# An antibody Fv against a gene transfer agent family protein

The binder covers a mostly helical surface on a gene transfer agent family protein from Hyphomicrobiales. One stretch of helix presents nonpolar side chains interspersed with arginines, and beside it lie a second helical stretch and a loop containing glycines and an aspartate.

Target sequence: MANRYRGEASLETPDGALTLRLSLDALARLETAFNVETLGALTETLVGGDLTAHQLQTVLLEALVAGGDVDRPKAEARLRQIGTPLTLRQAYVDLMRATFAP

Starting Fv: VH: QVQLLQGGAGLLKPSETLSLTCAVYGGSFGIKVLSWIRQPPGKGLEWIGEILDYMSSAYNPSLESRISISVDTSKNQVFLRVRFVTAADTAVYFCSGSTDYKGDAYYFDIWGQGTMVTVSS VL: DIVMTQSPLSLPVTPGEPASISCRSSQSLLLSNGNSNLVWYLQKPGQAPHLLIYLASNRFSGVPGRFSGSGSGTDFTLKISRVEVEDVGVYYCMQAFDWTLTFGQGTKLEIK

In silico complex, binder last:
């Protein structure tokens, strides 16, 4: 169950919604994946809006695992199974709005 | 009804920056994705890139080092910039979008009129 | 990138006769729900393209019933049951499965 006050977003699927969240652990893993050393540098990368398809999918994977509905091995398969480019981009935009709301 | 009206430069010299605009007009609208697609004279269509919800850009990898898509939300305008143009960038440039997004379907149901861009030798 | 290959590239047709255009993708476009993310457009002379078919077989609103799409996975067909003079133009298939969208080379339909 997504909670916008906790910086959560949803990934819509035919079977229901999955929770996305950028926990501190997810952010730490993204710092490593994007080869950046600070949260500030990571934040600039994430909100700049110019991620590659691979980078965007990496963010969604970490957020899905942190959301708690699916463990990591299943999260990768879930994204491949149900994620279309447009659906995944929409989930990314929703996650950014929930995490970094203006 | 939503309309896409295009503007920008038509004739460029090599190494200049191509700048094109796509203005969104009409009543209530829900353009989810606004894309740029080009067509060299007598040839087929090539997707250049797009912007989702005026926020998230994605680019064709073959062009991404030279292109950017940006937005002026106060004017409902989207911009395409292509740096360091050559004769290979000569084409009609279209902006396009979707006003009727449904689930996993992804298509362009609204198109601008096209802007012819010529890069001289 | 997914390569989209159309055939024929040129299609002369007599008005009233059927027409068939093939599109083949280098990779499957099949989604987990059984749909294939394949789109057809028509570009009439001097115009921007306009949408005919989405998800391989769904006619877009306002598209005449003589147009139909079929196929799944890698092989797709657009059919016109009876060609009319206003159907002249270049037909493009597009895949919307991948993060980079790609088009077929186009099929020019013309009246002979």
């Amino acid at each position: 169950m997504a909670n916008r006050y906790r910086g959560e977003a949803s990934l819509e699927t035919p079977d229901g919604a999955l929770t996305l969240r950028l926990s501190l652990d997810a952010l730490a893993r993204l710092e490593t994946a994007f080869n950046v050393e600070t949260l500030g540098a990571l934040t600039e990368t994430l909100v700049g809006g110019d991620l590659t398809a691979h980078q965007l999918q990496t963010v969604l994977l970490e957020a899905l695992v942190a959301g708690g509905d699916v463990d990591r091995p299943k999260a990768e398969a879930r994204l491949r199974q149900i994620g279309t480019p447009l659906t995944l981009r929409q989930a990314y935009v929703d996650l950014m709005r929930a995490t970094f709301a203006p | 009804q939503v309309q896409l009206l295009q503007g920008g430069a038509g004739l460029l010299k090599p190494s200049e920056t191509l700048s094109l605009t796509c203005a969104v007009y009409g009543g209530s609208f829900g353009i989810k994705v606004l894309s740029w697609i080009r067509q060299p004279p007598g040839k087929g269509l090539e997707w250049i890139g797009e912007i989702l919800d005026y926020m998230s850009s994605a680019y064709n990898p073959s062009l991404e080092s030279r292109i950017s898509i940006s937005v002026d939300t106060s004017k409902n305008q989207v911009f395409l910039r292509v740096r360091f143009v050559t004769a290979a960038d000569t084409a009609v440039y279209f902006c396009s979008g979707s006003t009727d997004y449904k689930g996993d379907a992804y298509y362009f149901d609204i198109w601008g009129q096209g802007t012819m861009v010529t890069v001289s030798s | 990138d997914i390569v989209m290959t159309q055939s024929p590239l040129s299609l002369p047709v007599t008005p009233g006769e059927p027409a068939s255009i093939s599109c083949r993708s280098s990779q499957s476009l099949l989604l987990s729900n059984g749909n294939s993310n394949l789109v057809w457009y028509l570009q009439k002379p001097g115009q921007a393209p306009h949408l005919l078919i989405y998800l391989a077989s769904n006619r877009f609103s306002g598209v005449p019933g003589r147009f139909s799409g079929s196929g799944s996975g890698t092989d797709f067909t657009l059919k016109i049951s009876r060609v009319e003079v206003e159907d002249v133009g270049v037909y493009y298939c597009m895949q919307a499965f991948d993060w980079t969208l790609t088009f077929g080379q186009g099929t020019k339909l013309e009246i002979k």

Residues are numbered sequentially along each chain, without an antibody numbering scheme, and binder positions are marked VH or VL. Every structure and outcome here comes from computation, and no affinity has been measured.

At the outset, CDR-H2 spans the target's Gly49–Asp50 loop and its Arg89–Arg97 helix, where VH Glu50 pairs with target Arg89. CDR-H3 rests on target Leu86, and VL Trp99 of CDR-L3 lies between the helical stretches. Each variant is made from the running best and compared with it.

## 1. VH 55, 57, 101 and 105

With isoleucine in place of VH Met55, threonine in place of Ser57, phenylalanine in place of Tyr101 and serine in place of Ala105, the variant ranks higher and becomes the running best.

VH Ile55 trades methionine's contact with target Met96 for Val93 and Arg97. VH Thr57 keeps the backbone hydrogen bond to target Gly49 and adds bonds to Gly49 and Asp50. The two CDR-H3 positions meet target Leu86 much as before. Better anchoring on the loop may help, but no mutation is isolated.

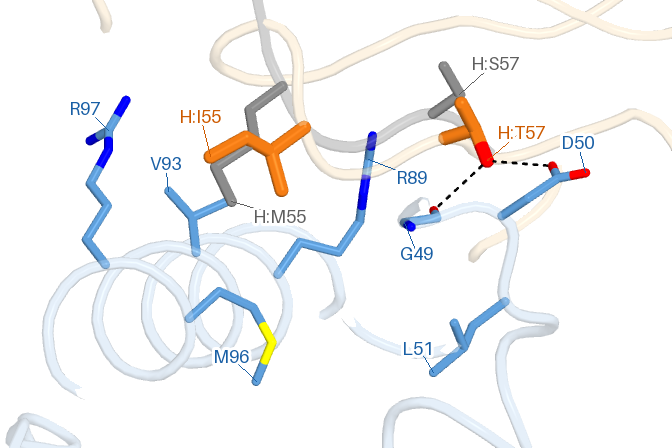
Isoleucine replaces VH Met55 and threonine replaces VH Ser57 near target Gly49, Asp50, Val93, Met96 and Arg97, with old side chains gray, new ones orange and target residues blue. These views use one predicted model apiece and draw its polar contacts as dashes; only those that persist from model to model count as bonds in the text.

## 2. VH 50 and 59, VL 98 and 99

This variant has tyrosine in place of VH Glu50, leucine in place of VH Tyr59, leucine in place of VL Asp98 and tyrosine in place of VL Trp99. It ranks far lower.

No reliable pose emerges. The mutations remove the charge paired with target Arg89, the hydroxyl available to target Asp50 and the broadly packed tryptophan, and any of these could matter.

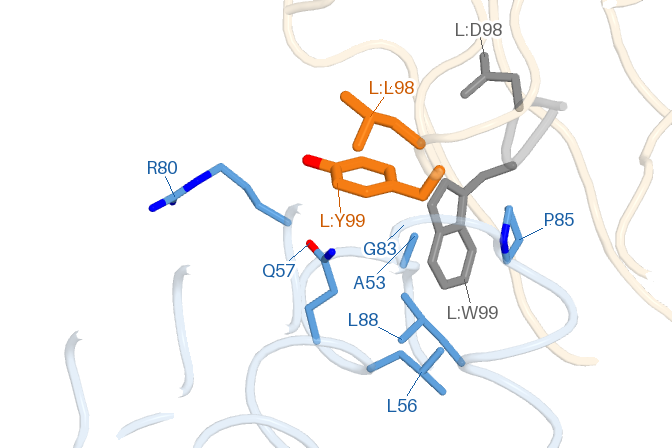
Tyrosine replaces VL Trp99 and leucine replaces VL Asp98 near target Ala53, Gln57, Pro85 and Leu88.

## 3. VH 58

Asparagine in place of VH Ala58 comes out ahead in the prediction and is carried forward.

Both side chains only graze target Arg89, and VH Asp53 loses its salt bridge to target Arg97. The contacts do not explain the gain.

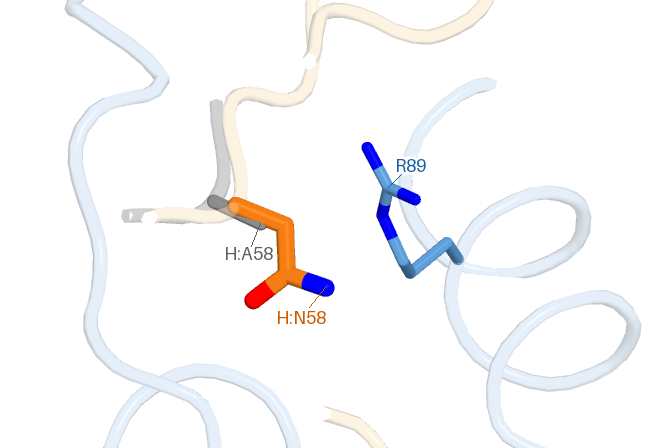
Asparagine replaces VH Ala58 beside target Arg89.

## 4. VH 53 and VL 31

Serine in place of VH Asp53, together with aspartate in place of VL Leu31, ranks worse.

Serine still lies against target Val93, and VL 31 remains at the fringe of target Thr84. Losing a negative charge near target Arg97 might be costly, but the two mutations cannot be separated.

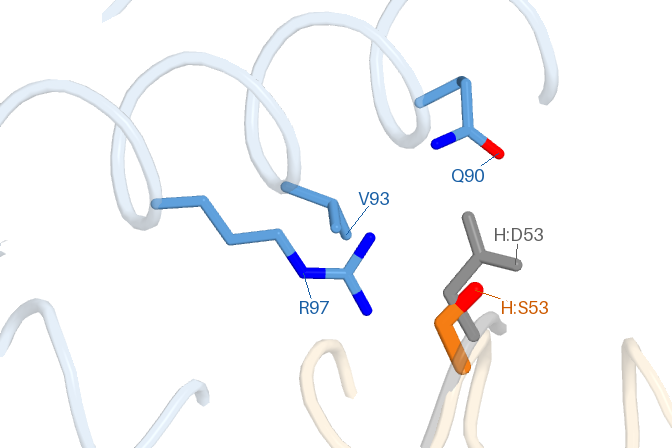
Serine replaces VH Asp53 near target Gln90, Val93 and Arg97.

## 5. VH 59 and VL 99

The pairing of serine in place of VH Tyr59 and tyrosine in place of VL Trp99 is computed to be strongly unfavorable.

The short serine loses both the hydrogen bond and the packing that tyrosine had with target Asp50. VL Tyr99 retains target Ala53, Leu56, Pro85 and Arg89 but gives up Gln57 and Leu88. Either loss of coverage could contribute.

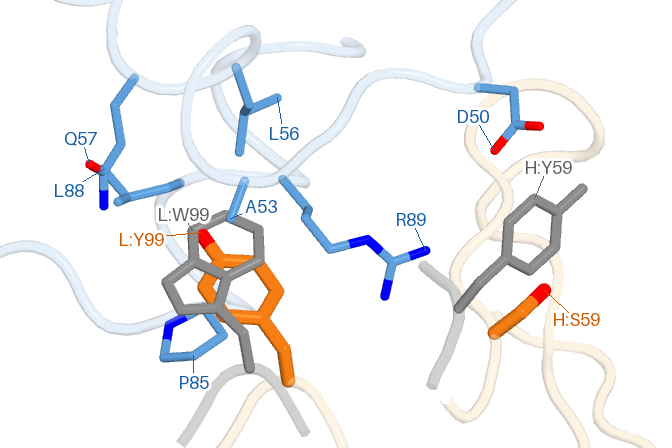
Tyrosine replaces VL Trp99 and serine replaces VH Tyr59 near target Asp50, Gln57, Leu88 and Arg89.

## 6. VH 106 and VL 98

With lysine in place of VH Tyr106 and glutamate in place of VL Asp98, the design falls far behind in the prediction.

Its placement on the target is uncertain. Tyrosine had covered target Leu86, a nonpolar partner that plausibly suits a ring better than a charged lysine. VL Asp98 only brushed target Pro85, but its mutation may share responsibility.

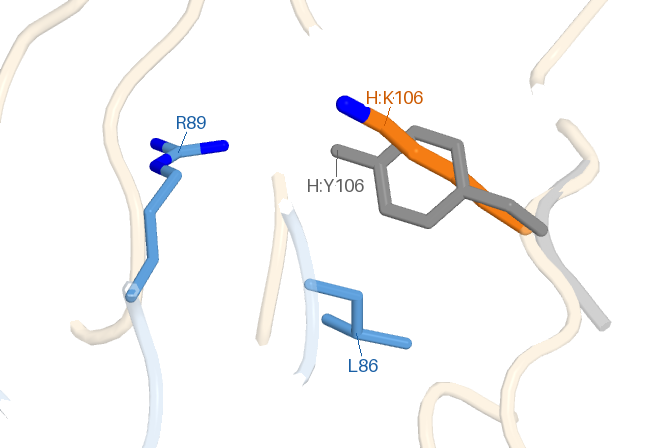
Lysine replaces VH Tyr106 near target Leu86 and Arg89, with the variant laid onto the earlier pose.

## 7. VH 51, 53 and 56, VL 99

Here VH receives aspartate in place of Ile51, valine in place of Asp53 and glutamate in place of Ser56, while VL receives isoleucine in place of Trp99. The variant ranks much worse.

There is no dependable pose to inspect. Previously, VH Ser56 hydrogen-bonded to target Arg89 and VL Trp99 bridged the helices. Changing these could be disruptive, as could a charge at the normally inward-facing VH 51.

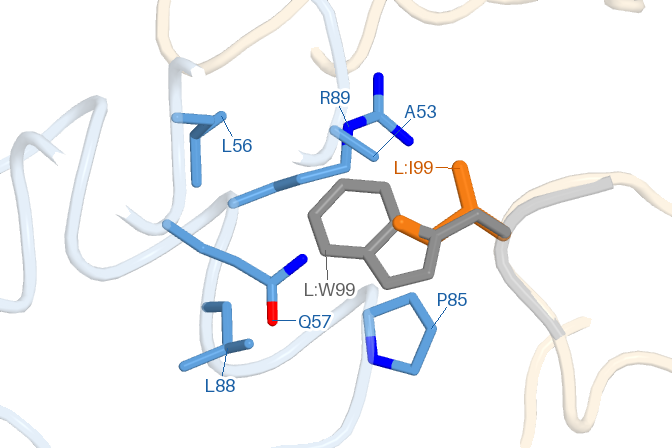
Isoleucine replaces VL Trp99 near target Ala53, Leu56, Pro85 and Leu88, with the variant laid onto the earlier pose.

## 8. VH 57 and VL 97

Proline in place of VH Thr57, combined with tryptophan in place of VL Phe97, ranks lower.

Proline rests against target Gly49, but threonine's hydrogen bonds to Gly49 and Asp50 disappear, as expected for a residue with neither a backbone NH nor a hydroxyl. VH Ser56 also loses a bond to target Arg89. VL 97 stays marginal to target Pro85, so proline is the likelier cause, though it is not tested alone.

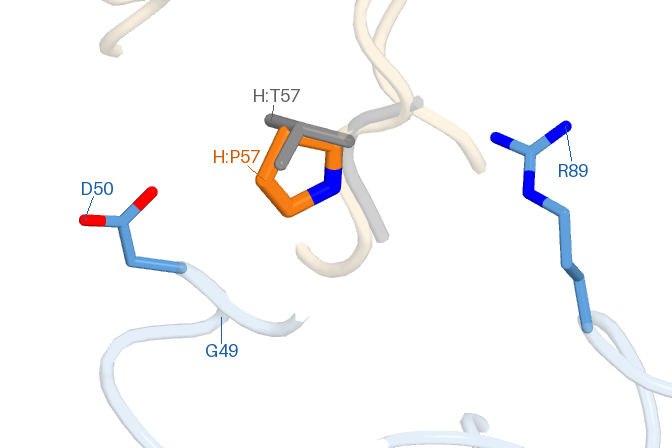
Proline replaces VH Thr57 near target Gly49, Asp50 and Arg89.

## 9. VH 53

Glycine in place of VH Asp53 comes out behind in the prediction.

The side-chain packing against target Val93 gives way to a backbone hydrogen bond with target Arg97. Like the earlier serine and valine, glycine removes a negative charge near that arginine. The charge may be useful even when no salt bridge is modelled.

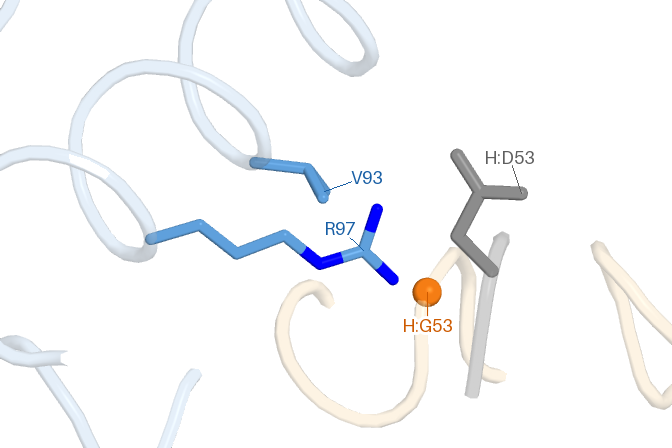
Glycine replaces VH Asp53 beside target Val93 and Arg97.

## 10. VH 55 and 104

Methionine in place of VH Ile55, along with asparagine in place of VH Asp104, is computed to be unfavorable.

Methionine keeps target Val93 but exchanges Arg97 for Met96. VH 104 goes from no persistent contact to skimming target Leu86 and Thr87. The branched isoleucine may fit the helix better, although this pair cannot establish that.

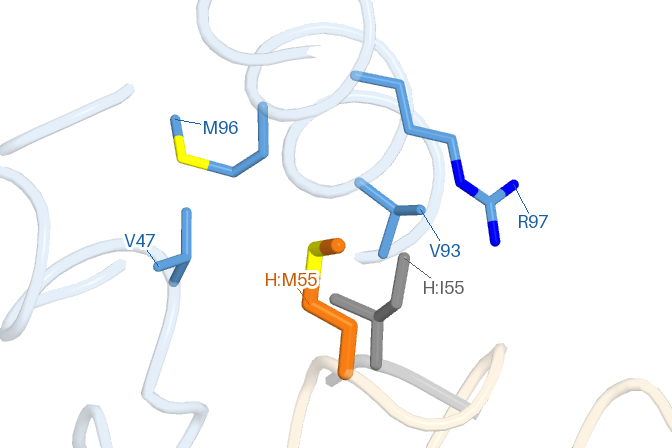
Methionine replaces VH Ile55 near target Val93, Met96 and Arg97.

## 11. VH 58 and VL 98

A variant with aspartate in place of VH Asn58 and tyrosine in place of VL Asp98 ranks far worse.

The complex cannot be modelled with confidence. The original residues made only glancing contact, with target Arg89 and Pro85 respectively, so their contacts offer no explanation. An acid near an arginine is evidently no guarantee of improvement.

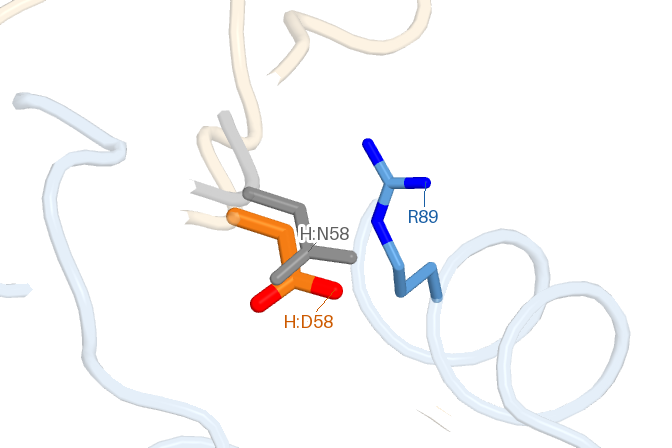
Aspartate replaces VH Asn58 beside target Arg89.

## 12. VL 99

Leucine in place of VL Trp99 ranks far lower.

Leucine still meets target Ala53, Gln57, Pro85, Leu88 and Arg89, missing only Leu56. CDR-H2 also readjusts: VH Thr57 loses target Asp50 and gains the Leu51 backbone, while VH Ile55 leaves target Val93. A smaller side chain can touch similar neighbors yet fill the space poorly. The large indole probably supplies a fit that leucine, isoleucine and tyrosine lack.

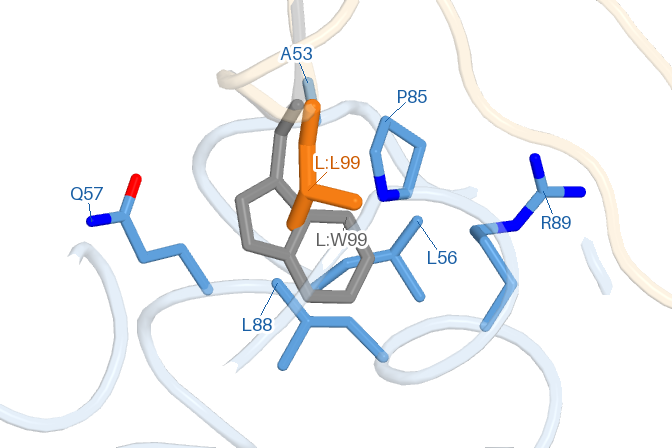
Leucine replaces VL Trp99 among target Ala53, Leu56, Gln57, Pro85, Leu88 and Arg89, with the old binder laid onto the new pose.

## 13. VH 55, 58 and 104, VL 99

VH takes tyrosine in place of Ile55, glutamine in place of Asn58 and threonine in place of Asp104, and VL takes tyrosine in place of Trp99. The combination comes out far behind in the prediction.

VH Tyr55 and Gln58 gain hydrogen bonds to the target backbone at Val47 and Leu51, while VH Thr104 just reaches target Thr84. However, VL Tyr99 loses target Leu88, and VH Ser56 loses a bond to target Arg89. The missing tryptophan is a reasonable suspect, given the leucine result.

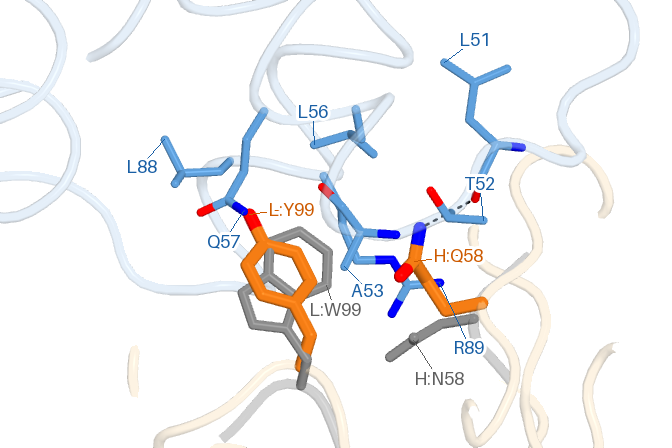
Tyrosine replaces VL Trp99 and glutamine replaces VH Asn58 near target Leu51, Ala53, Leu88 and Arg89.

## 14. VH 59 and VL 96

Arginine in place of VH Tyr59, with threonine in place of VL Ala96, ranks better and becomes the running best.

Arginine preserves the packing against target Asp50, hydrogen-bonds to its backbone and forms a salt bridge that tyrosine could not. VH Asp53 regains its salt bridge with target Arg97, though VH Thr57 gives up some bonds to the loop. VL 96 has no lasting target contact before or after. Charge pairing is the likely explanation, but an indirect effect of the threonine remains possible.

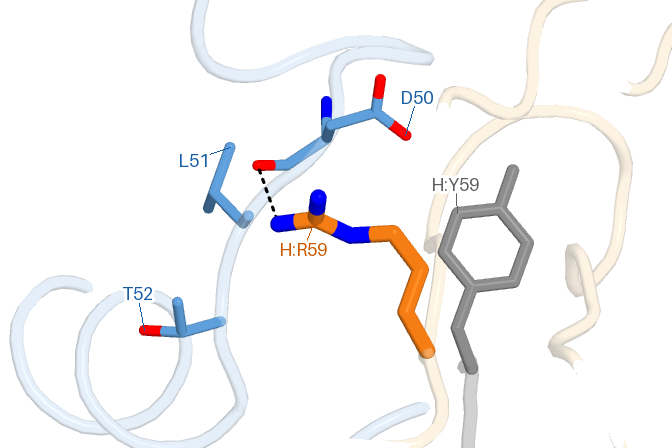
Arginine replaces VH Tyr59 beside target Asp50, Leu51 and Thr52.

## 15. VH 104

Asparagine in place of VH Asp104 ranks about level with the running best, which stays unchanged.

In the running best, aspartate now lies against target Thr84 and hydrogen-bonds to Thr87, whereas asparagine only grazes Leu86 and Thr87. These contacts seem dispensable. This also casts suspicion on the methionine in variant 10, although the background differs.

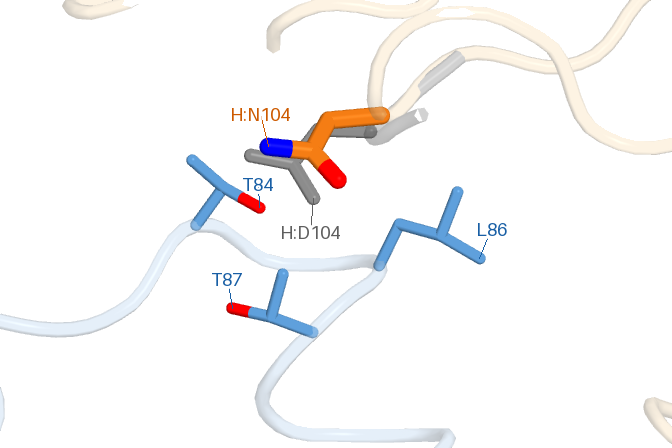
Asparagine replaces VH Asp104 near target Thr84, Leu86 and Thr87.

## 16. VH 104

With glycine in place of VH Asp104, the ranking is essentially unchanged, and aspartate is kept.

The contacts with target Thr84 and Thr87 vanish, leaving a faint touch on Leu86. Since even removing the side chain is tolerated, its modelled hydrogen bond probably contributes little.

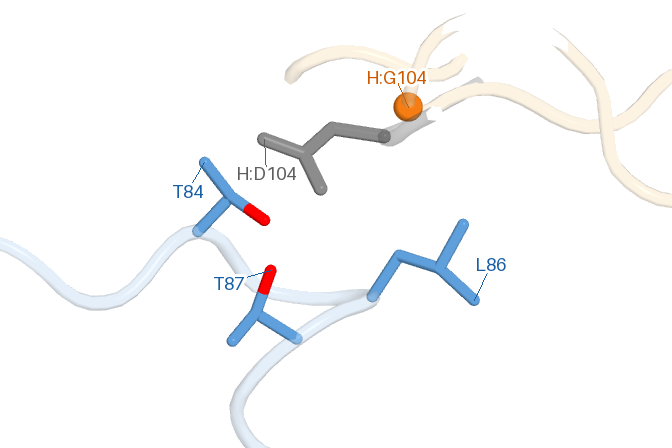
Glycine replaces VH Asp104 near target Thr84, Leu86 and Thr87.

## 17. VH 55

Glutamine in place of VH Ile55 is computed to be unfavorable.

Isoleucine here packs against target Tyr92, Val93, Met96 and Arg97, and its backbone bonds to Gly48. Glutamine retains only Val93. VH Asp53 also loses its salt bridge to target Arg97, although VH Thr57 recovers bonds to the loop. A flexible, polar amide appears to suit this largely nonpolar patch poorly.

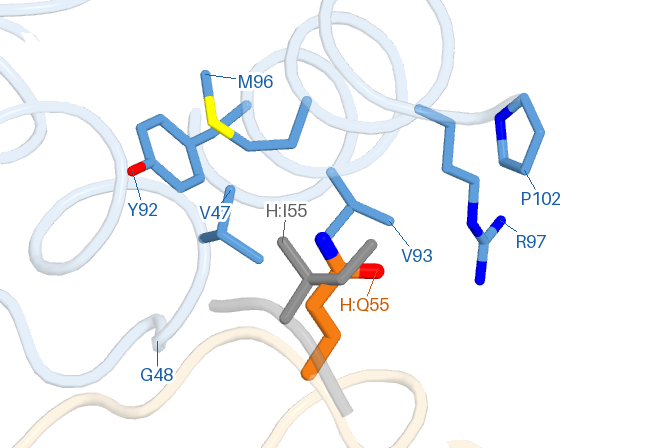
Glutamine replaces VH Ile55 near target Gly48, Tyr92, Val93, Met96 and Arg97.

## The overall best design

Variant 14 is the overall best. It ranks far higher than the start, and its interface is predicted with confidence. It carries VH Ile55, Thr57, Asn58, Arg59, Phe101 and Ser105, plus VL Thr96.

Final Fv: VH: QVQLLQGGAGLLKPSETLSLTCAVYGGSFGIKVLSWIRQPPGKGLEWIGEILDYISTNRNPSLESRISISVDTSKNQVFLRVRFVTAADTAVYFCSGSTDFKGDSYYFDIWGQGTMVTVSS VL: DIVMTQSPLSLPVTPGEPASISCRSSQSLLLSNGNSNLVWYLQKPGQAPHLLIYLASNRFSGVPGRFSGSGSGTDFTLKISRVEVEDVGVYYCMQTFDWTLTFGQGTKLEIK

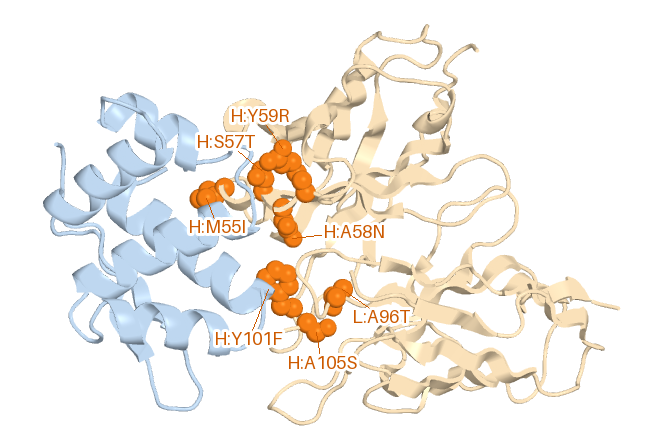
The final complex has the target in pale blue, the binder in pale orange and side chains that differ from the start as orange spheres.

## What the target wants from a binder

The predictions favor tryptophan at VL 99, between target Ala53, Gln57, Pro85, Leu88 and Arg89, and a compact nonpolar isoleucine at VH 55, against target Tyr92, Val93 and Met96. Around these, they favor complementary charges: VH Arg59 for target Asp50, VH Asp53 for target Arg97 and VH Glu50 for target Arg89. Of these charges, only Asp53 is tested alone.

The best design also uses small hydrogen-bonding residues, VH Ser56 and Thr57, for target Arg89 and the Gly49 loop, and aromatic rings at VH 101 and 106 over target Leu86. Asparagine is preferred to alanine at VH 58 for unclear reasons, while VH 104 is tolerant.

The predictions argue against shrinking VL 99, putting glutamine at VH 55 or removing the side chain at VH 53. From combined mutations, they also suggest caution with proline at VH 57, serine at VH 59, lysine at VH 106 and replacements of VL Asp98.